The target is uroporphyrin-III C-methyltransferase, with the sequence: MTVRCVKVHDLLHGDAGAGGASVLVDRLWPRGVKKEDLPHDEWLKDVAPSPELRTWFDHDAEKFGEFAKRYRQELDEGNDDVEKLERLAENGDVTLLYAAKDREINHAVVLADWLEKK

The starting binder is a nanobody (VHH): EVQLVESGGGLVQPGGSLRLSCAASGFTFSNFYMSWVRQAPGKGLEWIGRIDFEGSAKYNPSLESLVTISRDNSKNTLYLQMNSLRAEDTATYYCARGFLGYLVDLGRGSGGVWGQGTTVTVSS

Predicted structure:
Amino acid sequence: MTVRCVKVHDLLHGDAGAGGASVLVDRLWPRGVKKEDLPHDEWLKDVAPSPELRTWFDHDAEKFGEFAKRYRQELDEGNDDVEKLERLAENGDVTLLYAAKDREINHAVVLADWLEKK
Amino acid sequence: EVQLVESGGGLVQPGGSLRLSCAASGFTFSNFYMSWVRQAPGKGLEWIGRIDFEGSAKYNPSLESLVTISRDNSKNTLYLQMNSLRAEDTATYYCARGFLGYLVDLGRGSGGVWGQGTTVTVSS
Repeated sequence: MTVRCVKVHDLLHGDAGAGGASVLVDRLWPRGVKKEDLPHDEWLKDVAPSPELRTWFDHDAEKFGEFAKRYRQELDEGNDDVEKLERLAENGDVTLLYAAKDREINHAVVLADWLEKK
Repeated sequence: EVQLVESGGGLVQPGGSLRLSCAASGFTFSNFYMSWVRQAPGKGLEWIGRIDFEGSAKYNPSLESLVTISRDNSKNTLYLQMNSLRAEDTATYYCARGFLGYLVDLGRGSGGVWGQGTTVTVSS
């Protein structure tokens, strides 16, 4: 299986394509995006970092290493959405859709890495 | 300013080994995934692998037996060890900041930080 990350903005503007099962992995729907305009197979809100962890991280690049560590711990604990995402990844390729501005420092890359190292 | 500078390329004979280095500056190296990518003459980009903050790497399955990625966060340096080189491994090798994967061509133009590349030529 191959897991990849695609920023929602890049998908909507034709700068990137989705392959396999496309899954939105943000807790909240992306701002400024109409639901009919975003093609996706699933929206799995609970794979996103906890609100507490997201608030602590606050997009601070200096915290990314520790954020990744704590987020992986949340993923290891699991939940219904994490289990569903794991089954999708076991059955084929998955595209993780995310809204974060920074393509290098975001939860989607940590999640993709976690999925591929299981 | 943010820079990645590759070095260690050159001419090697088939079956030989080579270690490439990537010196990073202008950012907190230890906070980023780092990746290696190559481009053979006239071909698209090929992802080699990536490495996380703690030294755990993931590789392109077709290259996994031939390459090892490591990093030294105290020296802000990323490494690529290549063994048993073949003519088809002739390429420009790029260091890139961030999480890259098998579909690296889809990430082109994303505004990522890449080095200028170092050329490896494998010739008998």

The site on the target is largely helical, comprising A61, E62, F64, G65, K69 and R72 in one stretch and V109, V110, A112, D113, E116 and K117 in another. Loop residues E104 and I105 and strand residues T2, R4 and C5 complete a surface that mixes hydrophobic and charged groups. Numbering is sequential along each chain and follows no antibody scheme.

Every structure and binding effect described here is a computational prediction, not a measurement. The starting design, which cannot be placed reliably on the target, is the first running best.

## Mutant 1: Y33W

Against the running best, Y33W in CDR1 is predicted to bind more weakly. A bulkier indole replaces the phenol, but neither design has a dependable pose, so contacts cannot explain the loss. Tyrosine stays.

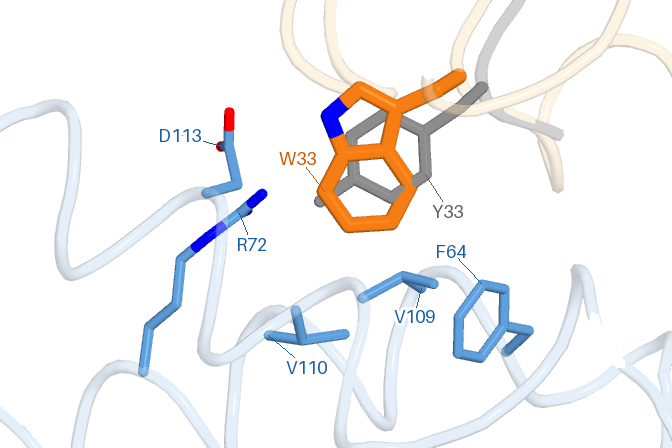
Y33W with target F64, R72, V109, V110 and D113; close-ups show the old side chain in gray, the new in orange and target residues in blue. Dashes in these pictures mark polar contacts in a single prediction; a bond that most other predictions lack is treated as absent in the text.

## Mutant 2: F32G

With F32G, the modelled interaction is essentially undisturbed. This CDR1 position loses its entire side chain, and the binder's placement is uncertain both before and after. The mutation is not kept.

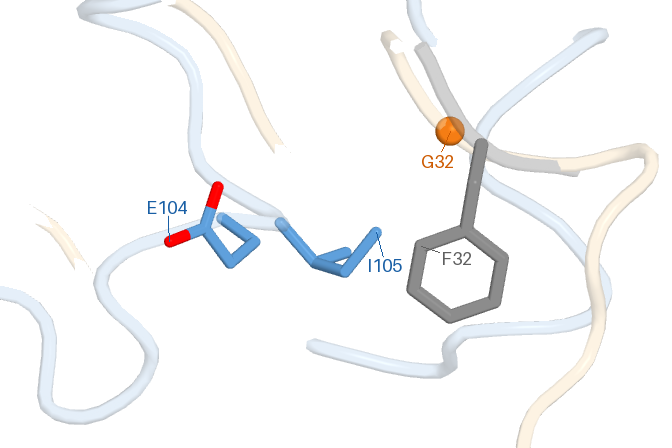
F32G with target E104 and I105.

## Mutant 3: E54D

On mutation E54D, predicted binding deteriorates. The CDR2 side chain keeps its charge but loses a methylene. Reach may therefore matter, although no reliable structure confirms this, and glutamate is retained.

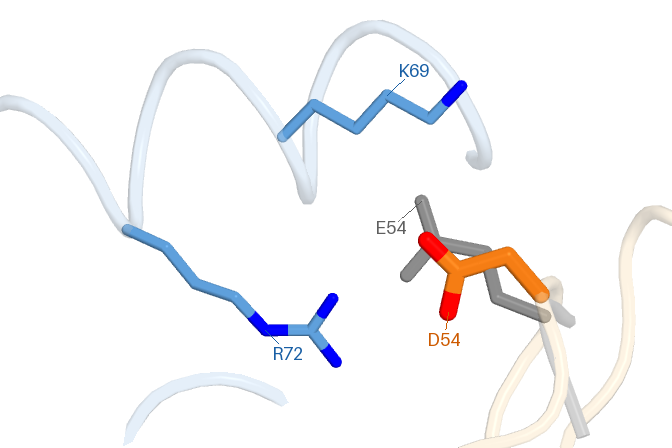
E54D with target K69 and R72.

## Mutant 4: T28A

T28A is computed to be roughly equivalent to the running best. It removes a hydroxyl and a methyl group from CDR1 and leaves the binding mode unresolved. Threonine stays.

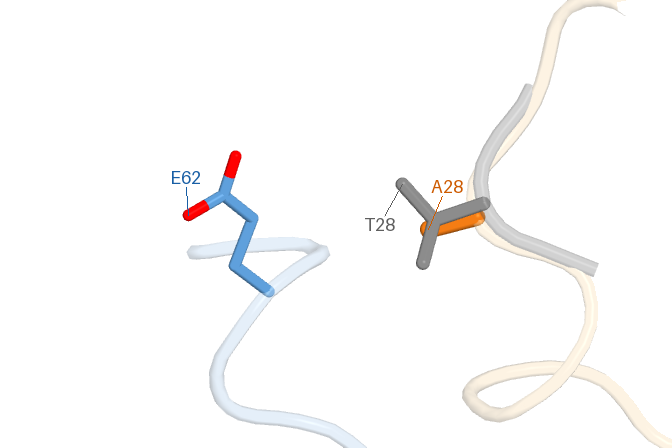
T28A beside target E62.

## Mutant 5: L103G

L103G reinforces the predicted interaction and becomes the running best. The binder now adopts a well-defined pose, in which G103 of CDR3 only grazes target R4. So slight a contact hardly explains the gain; glycine may instead remove obstructive bulk or let the loop bend in a way that leucine disfavors.

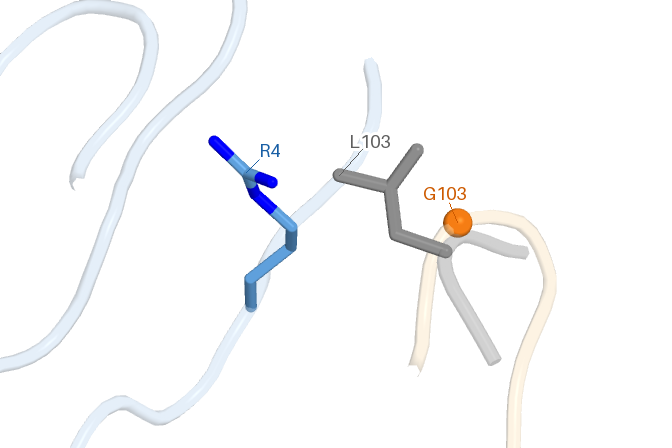
L103G beside target R4.

## Mutant 6: F32W

With F32W, predicted binding deteriorates sharply. Binder F32 rests against the hydrophobic side chain of target I105, whereas the tryptophan mutant has no reliable placement. The fused rings are plausibly too large for the space beside this target loop, and the mutation is dropped.

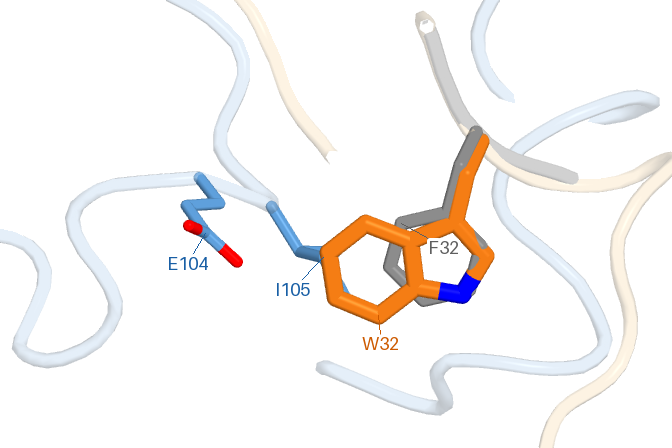
F32W with target E104 and I105.

## Mutant 7: Y33K

Y33K is predicted to bind far more weakly than the running best and is discarded. Binder Y33 lies against target V109 and D113 and hydrogen-bonds to the latter; with lysine, the defined pose is lost. Lysine could in principle pair with the aspartate, but charge apparently cannot replace the ring and its hydroxyl.

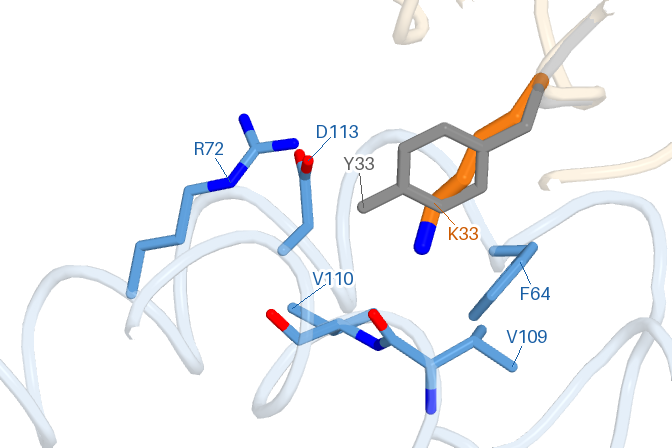
Y33K superimposed on the earlier design's pose, with target F64, R72, V109, V110 and D113.

## Mutant 8: Y33R

Y33R severely undermines the modelled interaction and is not kept. Arginine offers a flat, hydrogen-bonding group, yet no dependable arrangement replaces the tyrosine's contacts with target V109 and D113. Together with the tryptophan and lysine mutants, this suggests that the position needs the particular size and geometry of a phenol.

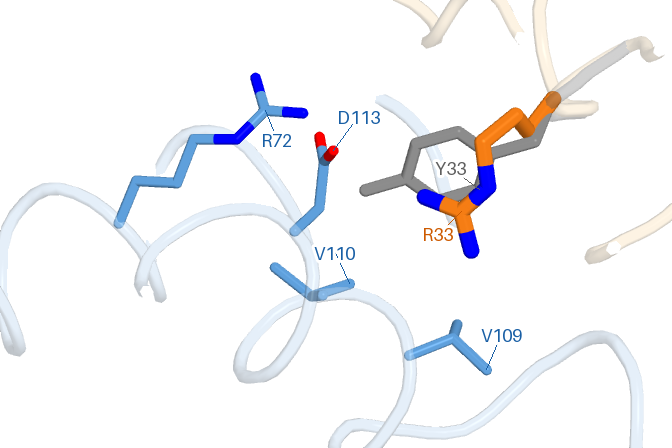
Y33R superimposed on the earlier design's pose, with target R72, V109, V110 and D113.

## Mutant 9: S56D

With S56D in CDR2, predicted binding holds steady. Serine forms hydrogen bonds with target K117, including through the backbone, while aspartate lies against that lysine and forms a salt bridge. One polar interaction seems to substitute for another, perhaps because desolvating the charges offsets their attraction. Serine remains.

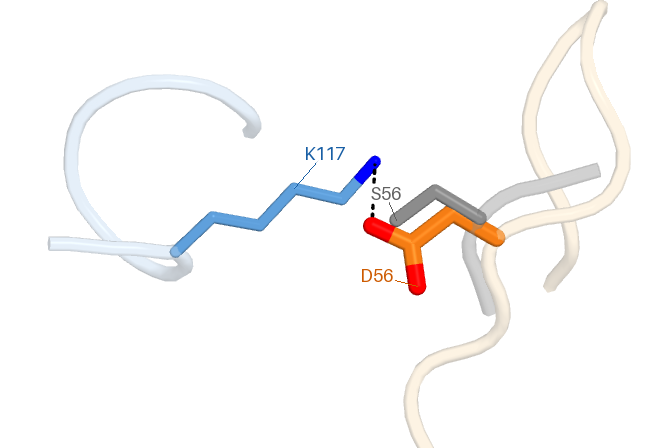
S56D beside target K117.

## Mutant 10: F53R

Relative to the running best, F53R is expected to bind far more weakly. F53 in CDR2 covers target F64, G65 and A68, a nonpolar patch of helix, and the arginine mutant cannot be positioned with confidence. The patch probably offers little to compensate for burying a charge. The mutation is set aside.

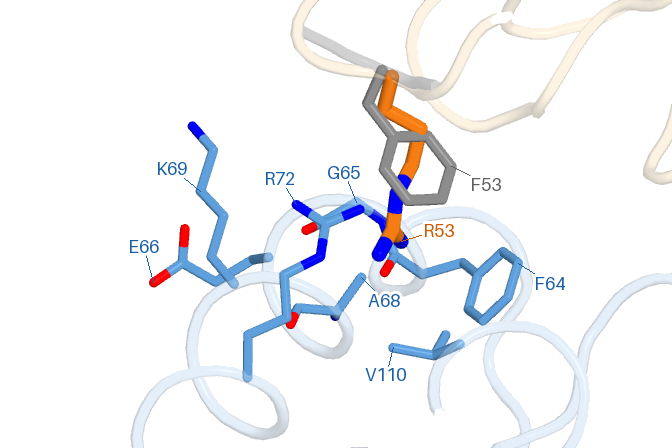
F53R superimposed on the earlier design's pose, with target residues including F64, G65, A68, K69 and R72.

## Mutant 11: F32Y

F32Y strengthens the computed interaction and joins L103G in the running best. The ring keeps its contact with target I105 and now also meets E104. A hydroxyl plausibly suits this boundary between hydrophobic and acidic side chains, extending the ring without the breadth of tryptophan.

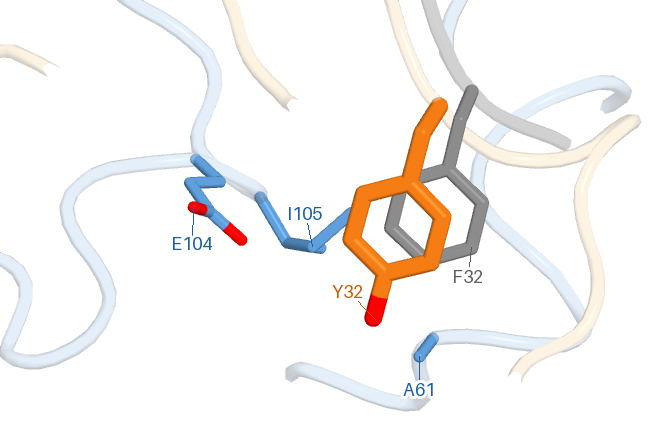
F32Y with target A61, E104 and I105.

## Mutant 12: F53L

With F53L, predicted binding improves over the running best, and the mutation is carried forward. Leucine retains contact with target F64 but gives up G65 and A68. Lost contacts do not themselves explain a gain; a smaller hydrophobic group may let the surrounding interface settle more comfortably.

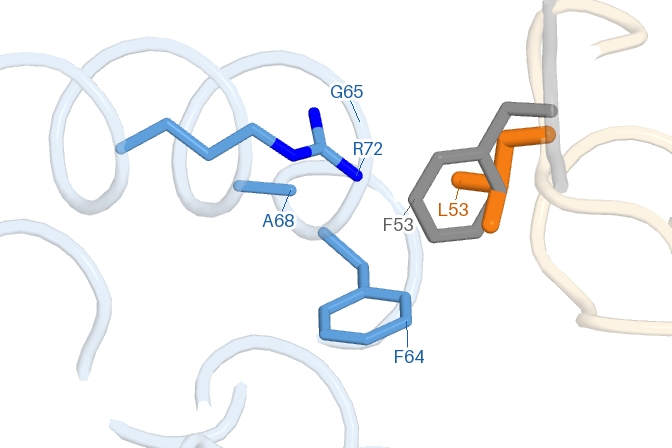
F53L with target F64, G65, A68 and R72.

## Mutant 13: L53Y

L53Y is predicted to bind much more weakly than the running best. The leucine's contact with target F64 gives way to an uncertain pose. Tyrosine restores aromatic bulk and adds a hydroxyl, which may be hard to accommodate against this nonpolar surface. Leucine stays.

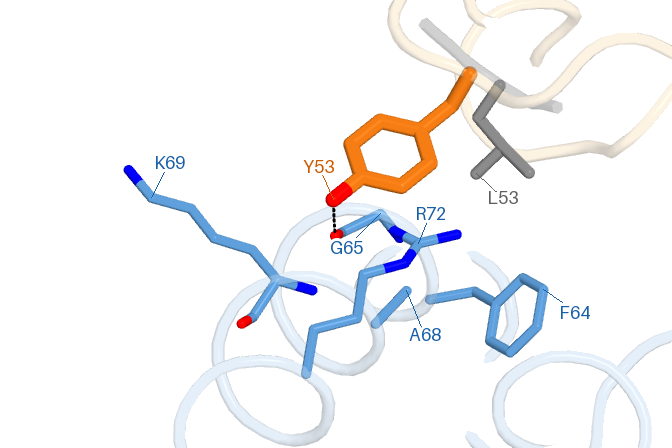
L53Y with target F64, G65, A68, K69 and R72.

## Mutant 14: N31H

N31H in CDR1 leaves the modelled interaction about as strong as before. Asparagine hydrogen-bonds to the backbone of target A61 and to E62, whereas histidine simply leans on both. Elsewhere, binder K58 gains packing against target E116, and binder T28 loses its hydrogen bond to target E62. These changes appear to cancel, and asparagine is retained.

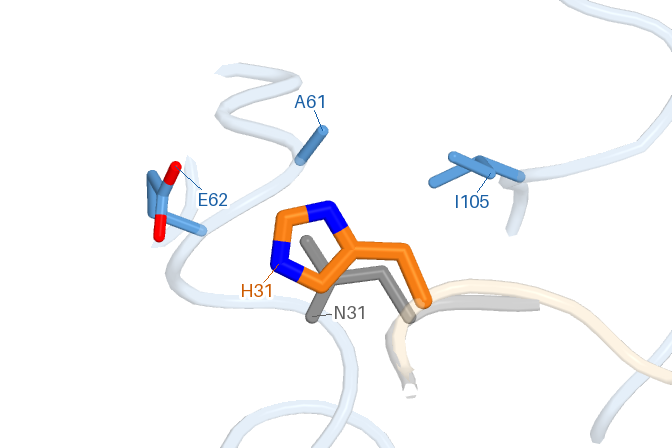
N31H with target A61, E62 and I105.

## Mutant 15: K58L

With K58L in CDR2, predicted binding improves, giving a new running best. Lysine donates a hydrogen bond to the backbone of target E116, while leucine nestles against E116 and K117. Charged residues also carry nonpolar methylene groups, and covering these may be worth more than the lost bond. Removing a positive charge near target K117 could also help.

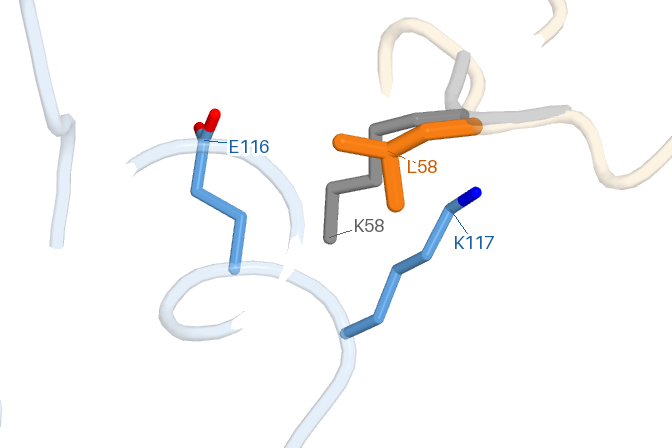
K58L with target E116 and K117.

## Mutant 16: L53F

The reversion L53F is computed to bind more weakly than the running best and is not kept. Phenylalanine again reaches target G65 and A68 as well as F64, and binder N31 gains packing against target E62. However, binder Y33 loses contact with target F64, suggesting that the larger residue makes its own contacts at a neighbor's expense.

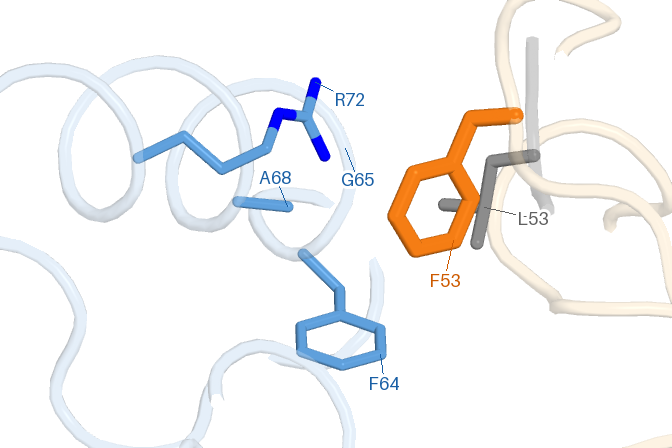
L53F with target F64, G65, A68 and R72.

## The resulting design

The best design overall is F32Y+F53L+K58L+L103G. It is predicted to bind far better than the start, through a confidently modelled interface.

Its sequence is: EVQLVESGGGLVQPGGSLRLSCAASGFTFSNYYMSWVRQAPGKGLEWIGRIDLEGSALYNPSLESLVTISRDNSKNTLYLQMNSLRAEDTATYYCARGFLGYGVDLGRGSGGVWGQGTTVTVSS

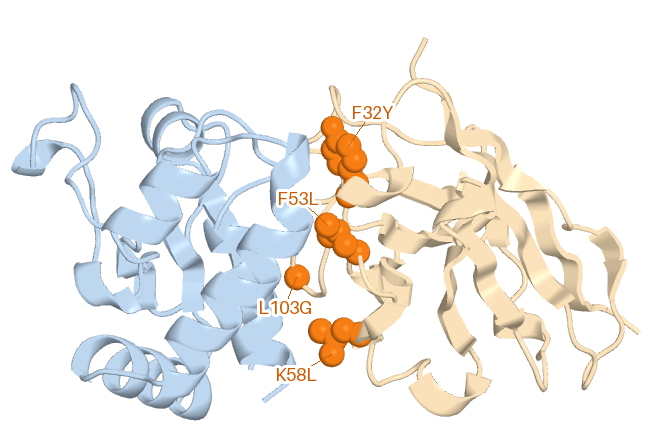
The whole final complex, with the target in pale blue, the binder in pale orange and side chains that differ from the start as orange spheres.

## What the target asks of a binder

The predictions favor closely sized aromatic and aliphatic side chains on the target's hydrophobic patches. Tyrosine is preferred at binder position 33, where it contacts target F64, V109 and D113 and hydrogen-bonds to D113, and at position 32, against target E104 and I105. Leucine is preferred at position 53, against target F64, and at 58, along target E116 and K117. In CDR3, glycine is favored over leucine at 103.

Polar contacts complete the modelled interface. Binder E54 forms salt bridges with target K69 and R72, which may explain the preference for glutamate over the shorter aspartate. Binder N31 hydrogen-bonds to target A61 and E62, and binder S56 to target K117, although these positions tolerate histidine and aspartate respectively.

Other contacts are untested by mutation. Salt bridges join binder R50 to target D113 and E116, binder R97 to target E104, and binder D52 to target K117, though D52 also lies near the like-charged target D113. Binder F99 covers target V109, A112 and D113, and binder V104 meets target R4.

The predictions disfavor tryptophan at binder positions 32 and 33, a positive charge at 33 or 53, and an aromatic ring at 53, especially tyrosine. At that position they favor a compact hydrophobic side chain, even though a larger one touches more of the target.